# Nanobody design against an Actinomycetes ABM domain-containing protein

Target, the ABM domain-containing protein: MTFAVVSVHSPRAEHRDAVLDSMQRYSGVARSQPGLVWTGVVDDAGGRFVGIAVWENEDAARRAAPALMAEVGDDPFTTWDEHPIDSLRGLLR

Starting nanobody: QVQLVESGGGLVQAGGSLRLSCAVSGRTFRVNTMGWFRQAPGKEREFVAGIILIEDYEYVADSAKGRFTISRDNAKNSVYLQMDSLKPEDTALYYCAATSDYRVSLLTKPENYEYWGQGTQVTVSS

Predicted structure:
Amino acid sequence: MTFAVVSVHSPRAEHRDAVLDSMQRYSGVARSQPGLVWTGVVDDAGGRFVGIAVWENEDAARRAAPALMAEVGDDPFTTWDEHPIDSLRGLLR
Amino acid sequence: QVQLVESGGGLVQAGGSLRLSCAVSGRTFRVNTMGWFRQAPGKEREFVAGIILIEDYEYVADSAKGRFTISRDNAKNSVYLQMDSLKPEDTALYYCAATSDYRVSLLTKPENYEYWGQGTQVTVSS
Repeated sequence: MTFAVVSVHSPRAEHRDAVLDSMQRYSGVARSQPGLVWTGVVDDAGGRFVGIAVWENEDAARRAAPALMAEVGDDPFTTWDEHPIDSLRGLLR
Repeated sequence: QVQLVESGGGLVQAGGSLRLSCAVSGRTFRVNTMGWFRQAPGKEREFVAGIILIEDYEYVADSAKGRFTISRDNAKNSVYLQMDSLKPEDTALYYCAATSDYRVSLLTKPENYEYWGQGTQVTVSS
């Protein structure tokens, strides 16, 4: 059963481009990982970005985590976002 | 305010197994990274394993790699350390710790962790 990973960022105005760049680099790495079904970034027009990645199964998402975190895992989101990253992970029904 | 409560420590023979639990309560939305640390008498507190929750990114220290596994249960707001093939050298007071930071480079740094449990004793006899 496919597995979804959703992350909501609330970038501070001065860091909006940095957050989007990080999310786009994340998506780029995700596309090279075995088991990715699709990924995208939603701009909600209210100043938030929503990252979505869909994997063939949860194990595919877990196996991709090292490569994803090597790319973005040291980005200073606590400085860039005005709220903590809100995340949801689960089976896509 | 975040509270962390460890459990599952005890006395076990070498080669045995234990599972430590860390229950998280309070303002759990402030918890983005969890770590397990241990301290033996006369030694510095050392990193054992950690997890960055938003990606399920798990990392285990070299001394425990292949023997210990970190996992989580979101429904119970809990993180676990499964310890297999225990050695006398694993004897220590084990602490869980939490931080709001997501950075991988800080995962192993005890000074990055904002909240700490009281510790649970693990004793491995030969």

All structures and binding effects here were computed, not measured, and may be mistaken.

## CDR2 and CDR3 at target Y26, M69 and D74

The first mutant, with E55D in CDR2 and S105G in CDR3 (numbered sequentially along the chain), was predicted to bind far worse than the starting design. Binder E55 had lain against target Y26 and M69 and hydrogen-bonded to Y26, while binder S105 had held target D74 through both backbone and side chain. The mutant could not be placed reliably, so it is only an inference that the shorter residues lost these bonds.

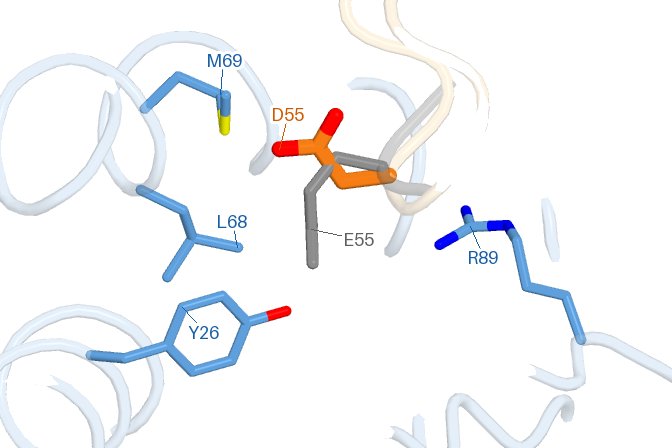
E55D laid onto the earlier pose near target Y26 and M69, with the old side chain gray, the new one orange and target residues blue. Dashes in these pictures mark polar contacts in a single prediction; the text counts only contacts that most of the models share.

The CDR3 mutant V104Y with S105M showed much poorer predicted binding. Binder V104 had rested on target M69 and G73, with backbone hydrogen bonds to G73 and D74. No dependable pose emerged. Both mutants so far had removed the S105 hydroxyl, a possible shared cause, and the starting sequence remained the working design.

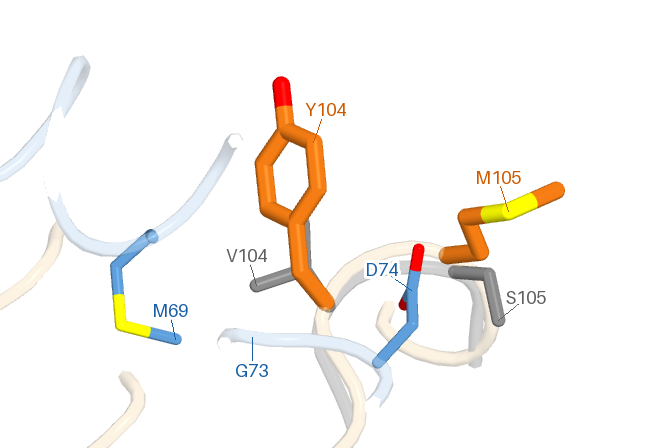
V104Y and S105M beside target M69, G73 and D74.

Set against the working design, the CDR2 mutant E55W with D56W was modelled as a stronger binder, and both changes were kept. W55 gave up the hydrogen bond to target Y26 but spread over Y26, M69, V72, F77 and I85, a largely nonpolar patch suited to an indole ring. W56 still lay against target R89, shedding the aspartate's salt bridges to R62 and R89 along with its closeness to the like-charged target E58. Greater burial probably outweighed the lost polar bonds, though neither tryptophan was added alone.

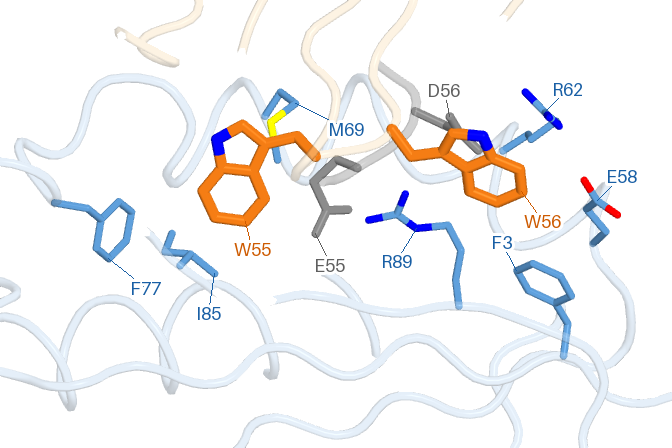
E55W and D56W among target E58, R62, M69, F77, I85 and R89.

## The surfaces around target R89 and I85

According to the prediction, L53W with W56E in CDR2 made the binder worse at holding the target. Position 53 had no lasting contact with either side chain. Binder E56 formed a salt bridge with target R89, while W55 came away from target Y26. A matching charge at 56 was apparently not enough to offset the pair's costs.

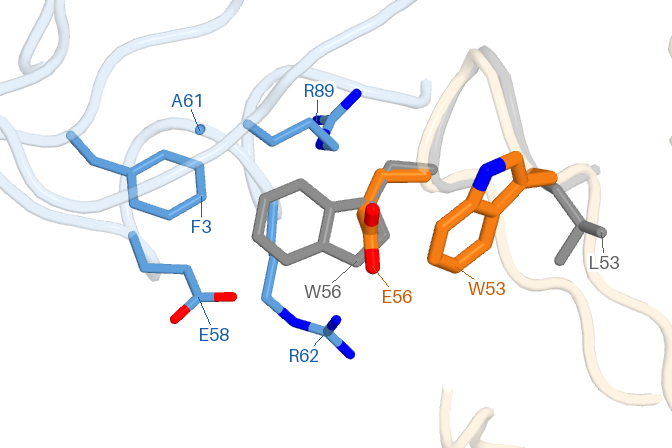
L53W and W56E near target E58, R62 and R89.

The changes W56F in CDR2 and Y102L in CDR3 greatly weakened the predicted interaction. F56 met target R89 as the tryptophan had. Binder Y102 had covered target F77, T78 and I85, whereas leucine only grazed G73 and F77. Both side chains had shrunk, but the contacts did not establish which mattered.

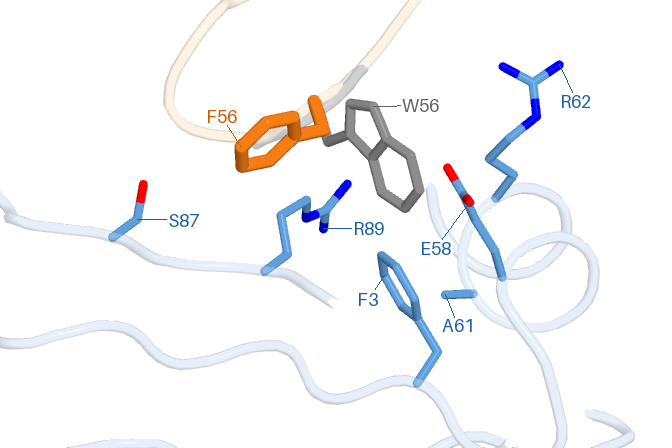
W56F with target F3, A61, R62 and R89.

The CDR2 mutant W55P with Y57F was expected to bind far worse. Binder W55 had covered the nonpolar patch and Y57 had leaned on target A65 and M69; where their replacements sat was uncertain. Proline offers little surface and restricts the backbone, a plausible cause, although Y57 lost its hydroxyl too.

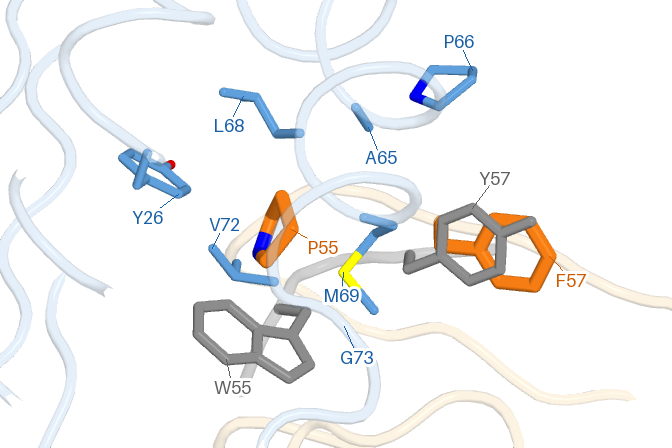
W55P and Y57F near target Y26, A65, M69 and V72.

The mutant combining L53D in CDR2 with V104Y in CDR3 showed better predicted binding and became the working design. Where leucine had made no steady contact, D53 gained a salt bridge and a backbone hydrogen bond to target R89. Y104 lost the backbone bond to target G73 but extended its packing from M69 and G73 to D74. Elsewhere, binder W55 traded target F77 and I85 for L68 and G73, and binder E58 lost its salt bridge to target R62. Since tyrosine was acceptable here, S105M became the likelier culprit in the second mutant, although the background differed.

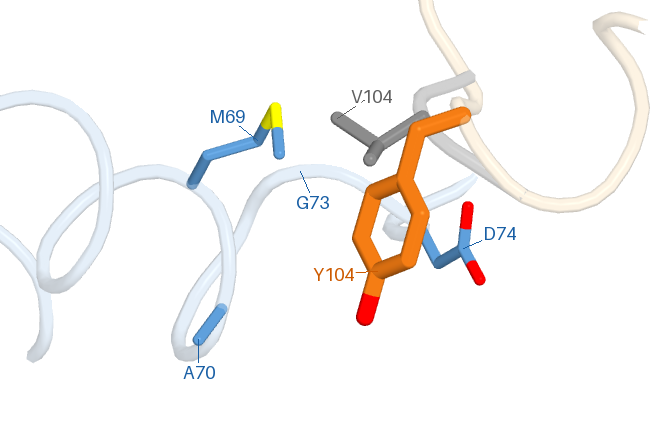
V104Y against target M69, G73 and D74.

Compared with this working design, the W55G and Y102F mutant was a much weaker binder in the model. Glycine merely brushed target A65 and M69, leaving most of the tryptophan's patch bare. F102 stayed on target F77 and I85 but had no hydroxyl to bond with the I85 backbone. The missing indole seemed the larger loss.

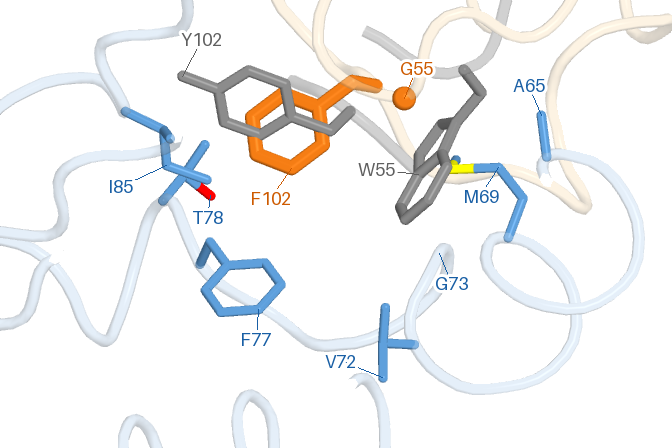
W55G and Y102F with target A65, M69, F77 and I85.

By the prediction, R30S in CDR1 with Y102N made the binder better at holding the target, and both were carried forward. R30 had lacked a stable contact, whereas S30 settled on target P84 as binder F29 left it. N102 gave up target F77 and I85 and scarcely reached G73, yet its neighbours D101 and R103 each gained a hydrogen bond to target T78. The smaller residues may have let the loops seat differently, and a ring at 102 was evidently dispensable in this setting.

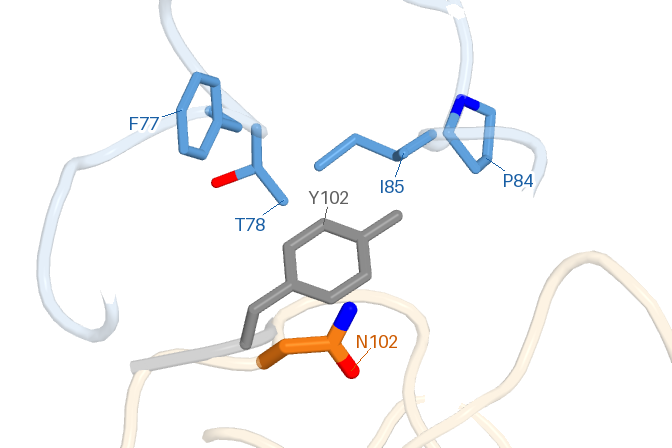
Y102N near target F77, T78, P84 and I85.

Together, I54P and W55R in CDR2 sharply weakened the computed interaction. P54 retained the backbone bond to target R89, but R55 left the nonpolar patch for target S7 and I85. The binder shifted, separating its D53 from target R89 and its S30 from target P84. A charged side chain was probably a poor substitute for the indole, and proline may have added strain.

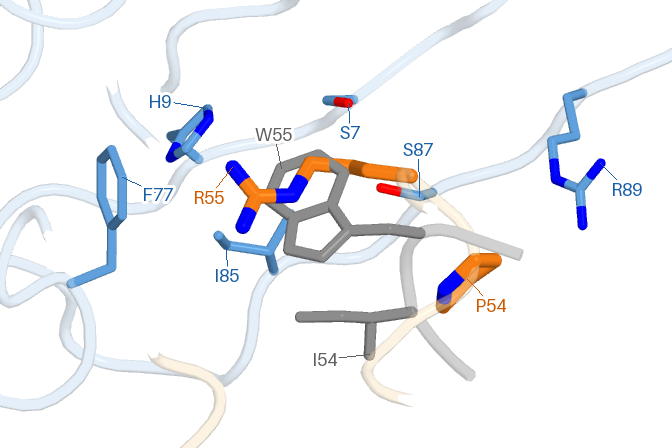
I54P and W55R near target S7, I85, S87 and R89, with the old binder laid onto the new pose.

The mutant with W56D and Y104V, both returns to starting residues, was predicted to bind far worse. In the working design, W56 lay across target F3, A61, R62, A65 and R89; aspartate exchanged that packing for salt bridges to the two arginines. V104 recovered the backbone bond to target G73 but no longer packed against D74. Broad contact again appeared to be worth more than added polar bonds.

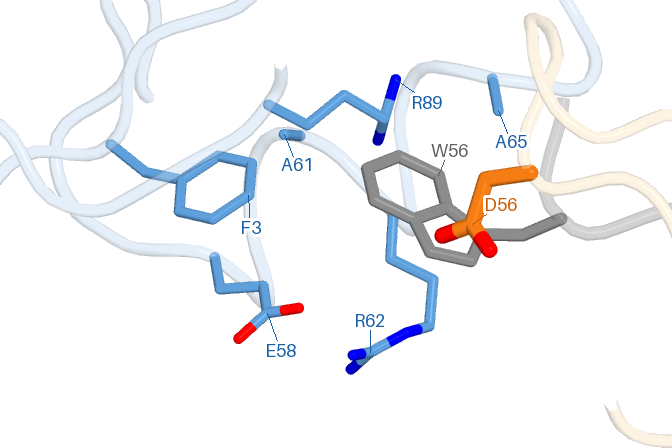
W56D among target F3, A61, R62, A65 and R89.

## Target D74 to T78 and the CDR2 contacts

The mutant with F29S in CDR1 and D101E in CDR3 showed poorer modelled binding. Position 29 only skimmed target I85 and D86 either way. E101 kept the hydrogen bond to target T78 but stopped packing against it, and binder R103 lost its own bond there. The longer acid may have upset the fit around T78.

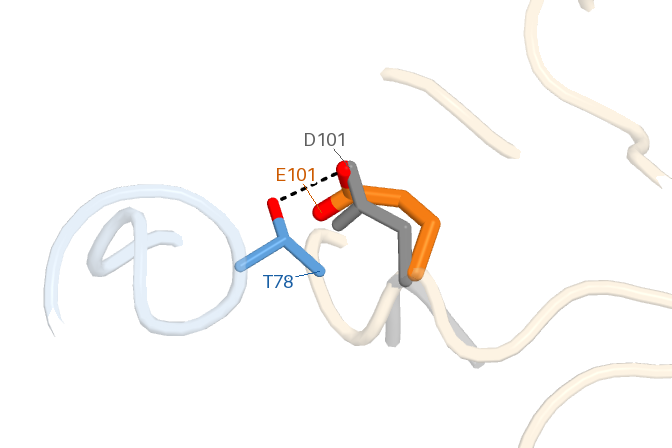
D101E beside target T78.

Against the working design, the mutant with I54M in CDR2 and R103L in CDR3 was computed to be a far weaker binder. M54 preserved the backbone bond to target R89. Binder R103 had stretched along target D74, D75 and P76 to hydrogen-bond with T78, while leucine, shorter and nonpolar, reached only D74. That loss offered the clearest explanation.

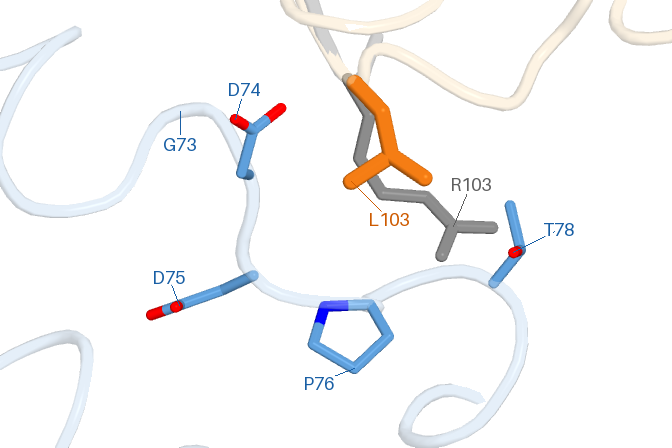
R103L along target D74, D75, P76 and T78.

In the prediction, D53W with W55G made the binder much worse at holding the target. The changes removed both the charge paired with target R89 and the ring covering target Y26, L68, M69, V72 and G73. Either loss could have mattered, and the pose was too uncertain to describe new contacts.

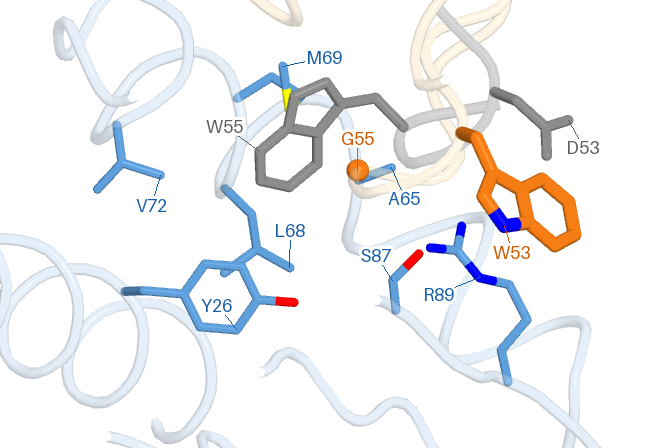
D53W and W55G near target Y26, M69, V72 and R89.

The CDR3 changes S100N and R103L greatly weakened the modelled interaction. N100 sat on target P84 as serine had. L103 again touched only target D74, and binder D101 lost its hydrogen bond to target T78. Two large losses with different partners pointed to R103L, although it was never tried alone.

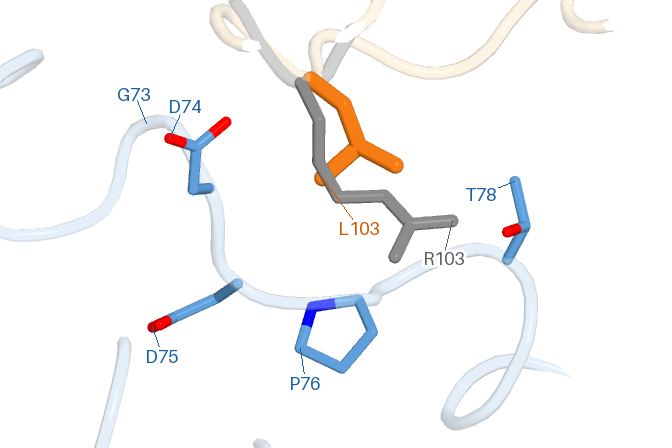
R103L with target G73 to P76 and T78.

The CDR2 mutant D53L with W56D was expected to bind far worse. L53 hardly reached target R89, losing the salt bridge and backbone bond. D56 paired with target R62 and still touched R89, but surrendered the rest of the tryptophan's packing and sat near the negative target E58. An acid thus seemed better placed at 53 than at 56.

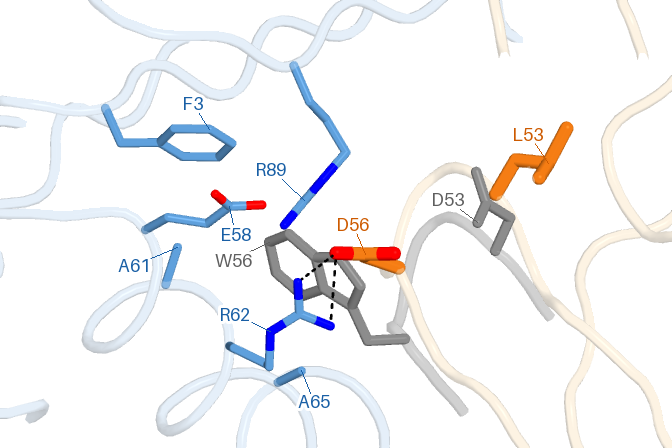
D53L and W56D near target E58, R62 and R89.

## CDR1 and CDR3 at target G73 and P84

The mutant with F29T and Y104G showed poorer predicted binding. T29 turned a glancing contact into hydrogen bonds with target D86 and the S87 backbone, though binder S30 left target P84. G104 kept the backbone bond to target D74 but lost the tyrosine's packing on M69, G73 and D74. The new bonds apparently did not repay the lost surface.

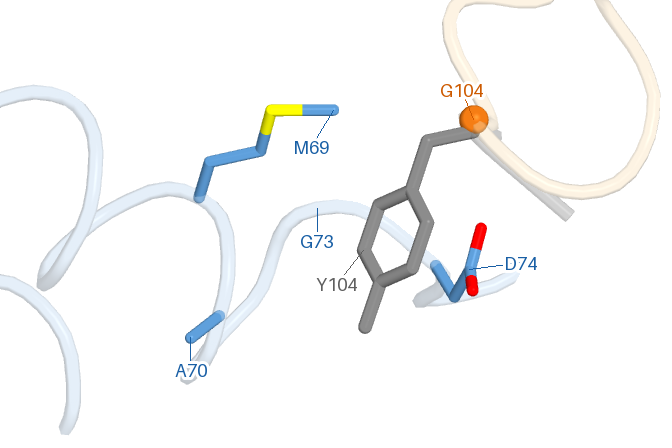
Y104G beside target M69, G73 and D74.

Relative to the working design, the S100I and S105T mutant was modelled as a much weaker binder. I100 lost the serine's contact with target P84, and T105 bonded to the target G73 backbone instead of D74. The pose moved, bringing binder R103 near the like-charged target R12. These sites may have had little room for branched side chains.

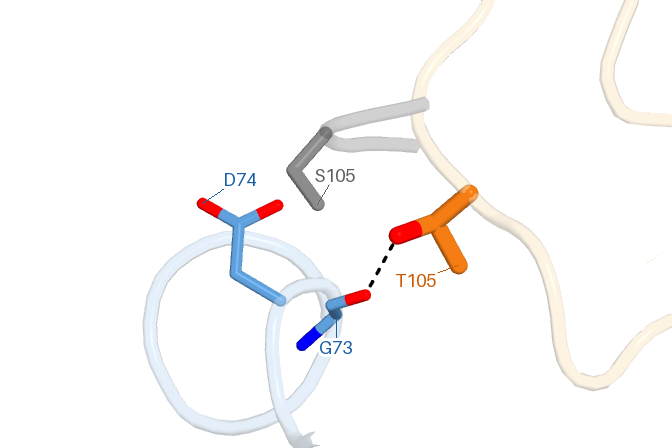
S105T near target G73 and D74, with the old binder laid onto the new pose.

According to the prediction, S100R with N102E made the binder worse at holding the target. R100 remained on target P84, and E102, like the asparagine, made only faint contact, now with target I85 as well as G73. The contacts did not explain the decline.

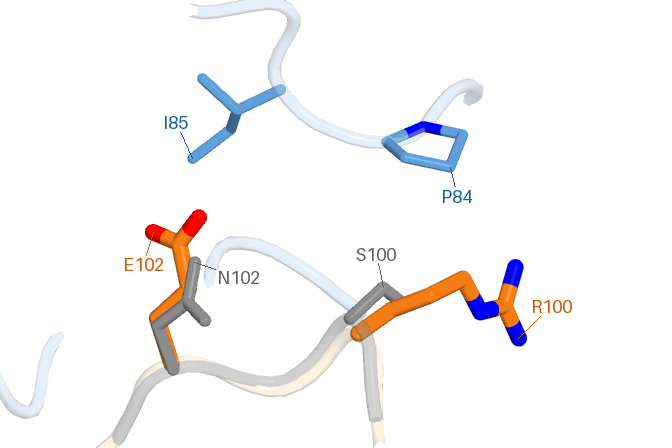
S100R and N102E near target P84 and I85.

## The whole interface

The best design carried R30S, L53D, E55W, D56W, Y102N and V104Y. It was predicted to bind far better than the start, with a confidently modelled interface.

Final nanobody: QVQLVESGGGLVQAGGSLRLSCAVSGRTFSVNTMGWFRQAPGKEREFVAGIIDIWWYEYVADSAKGRFTISRDNAKNSVYLQMDSLKPEDTALYYCAATSDNRYSLLTKPENYEYWGQGTQVTVSS

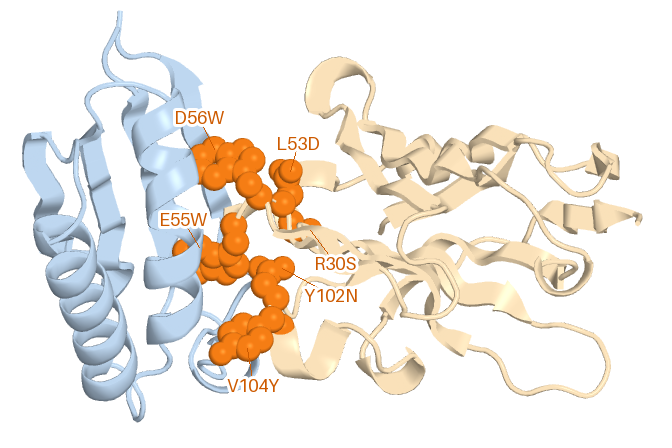
The final complex, with the target pale blue, the binder pale orange and side chains that differ from the start as orange spheres.

The predictions favored broad aromatic packing supported by a few well-placed polar groups, though changes always came in pairs and each position's preference is inferred. In CDR2, they favored tryptophan at 55 on the nonpolar patch around target Y26 and M69, tryptophan at 56 across target F3, A61, R62, A65 and R89, and aspartate at 53 to pair with R89.

In CDR3, they favored a short acid at 101 and a long arginine at 103 bonding to target T78, tyrosine at 104 over target M69, G73 and D74, and serine at 105 bonding to D74. Serines at binder positions 30 and 100 suited target P84, and position 102 needed little direct contact.

The changes to avoid were those that made 55 or 56 smaller or charged, removed the acid at 53, put leucine at 103, stripped the ring from 104, enlarged 100 or replaced the serine at 105. New salt bridges or hydrogen bonds did not rescue any mutant that gave up the rings at 56 or 104.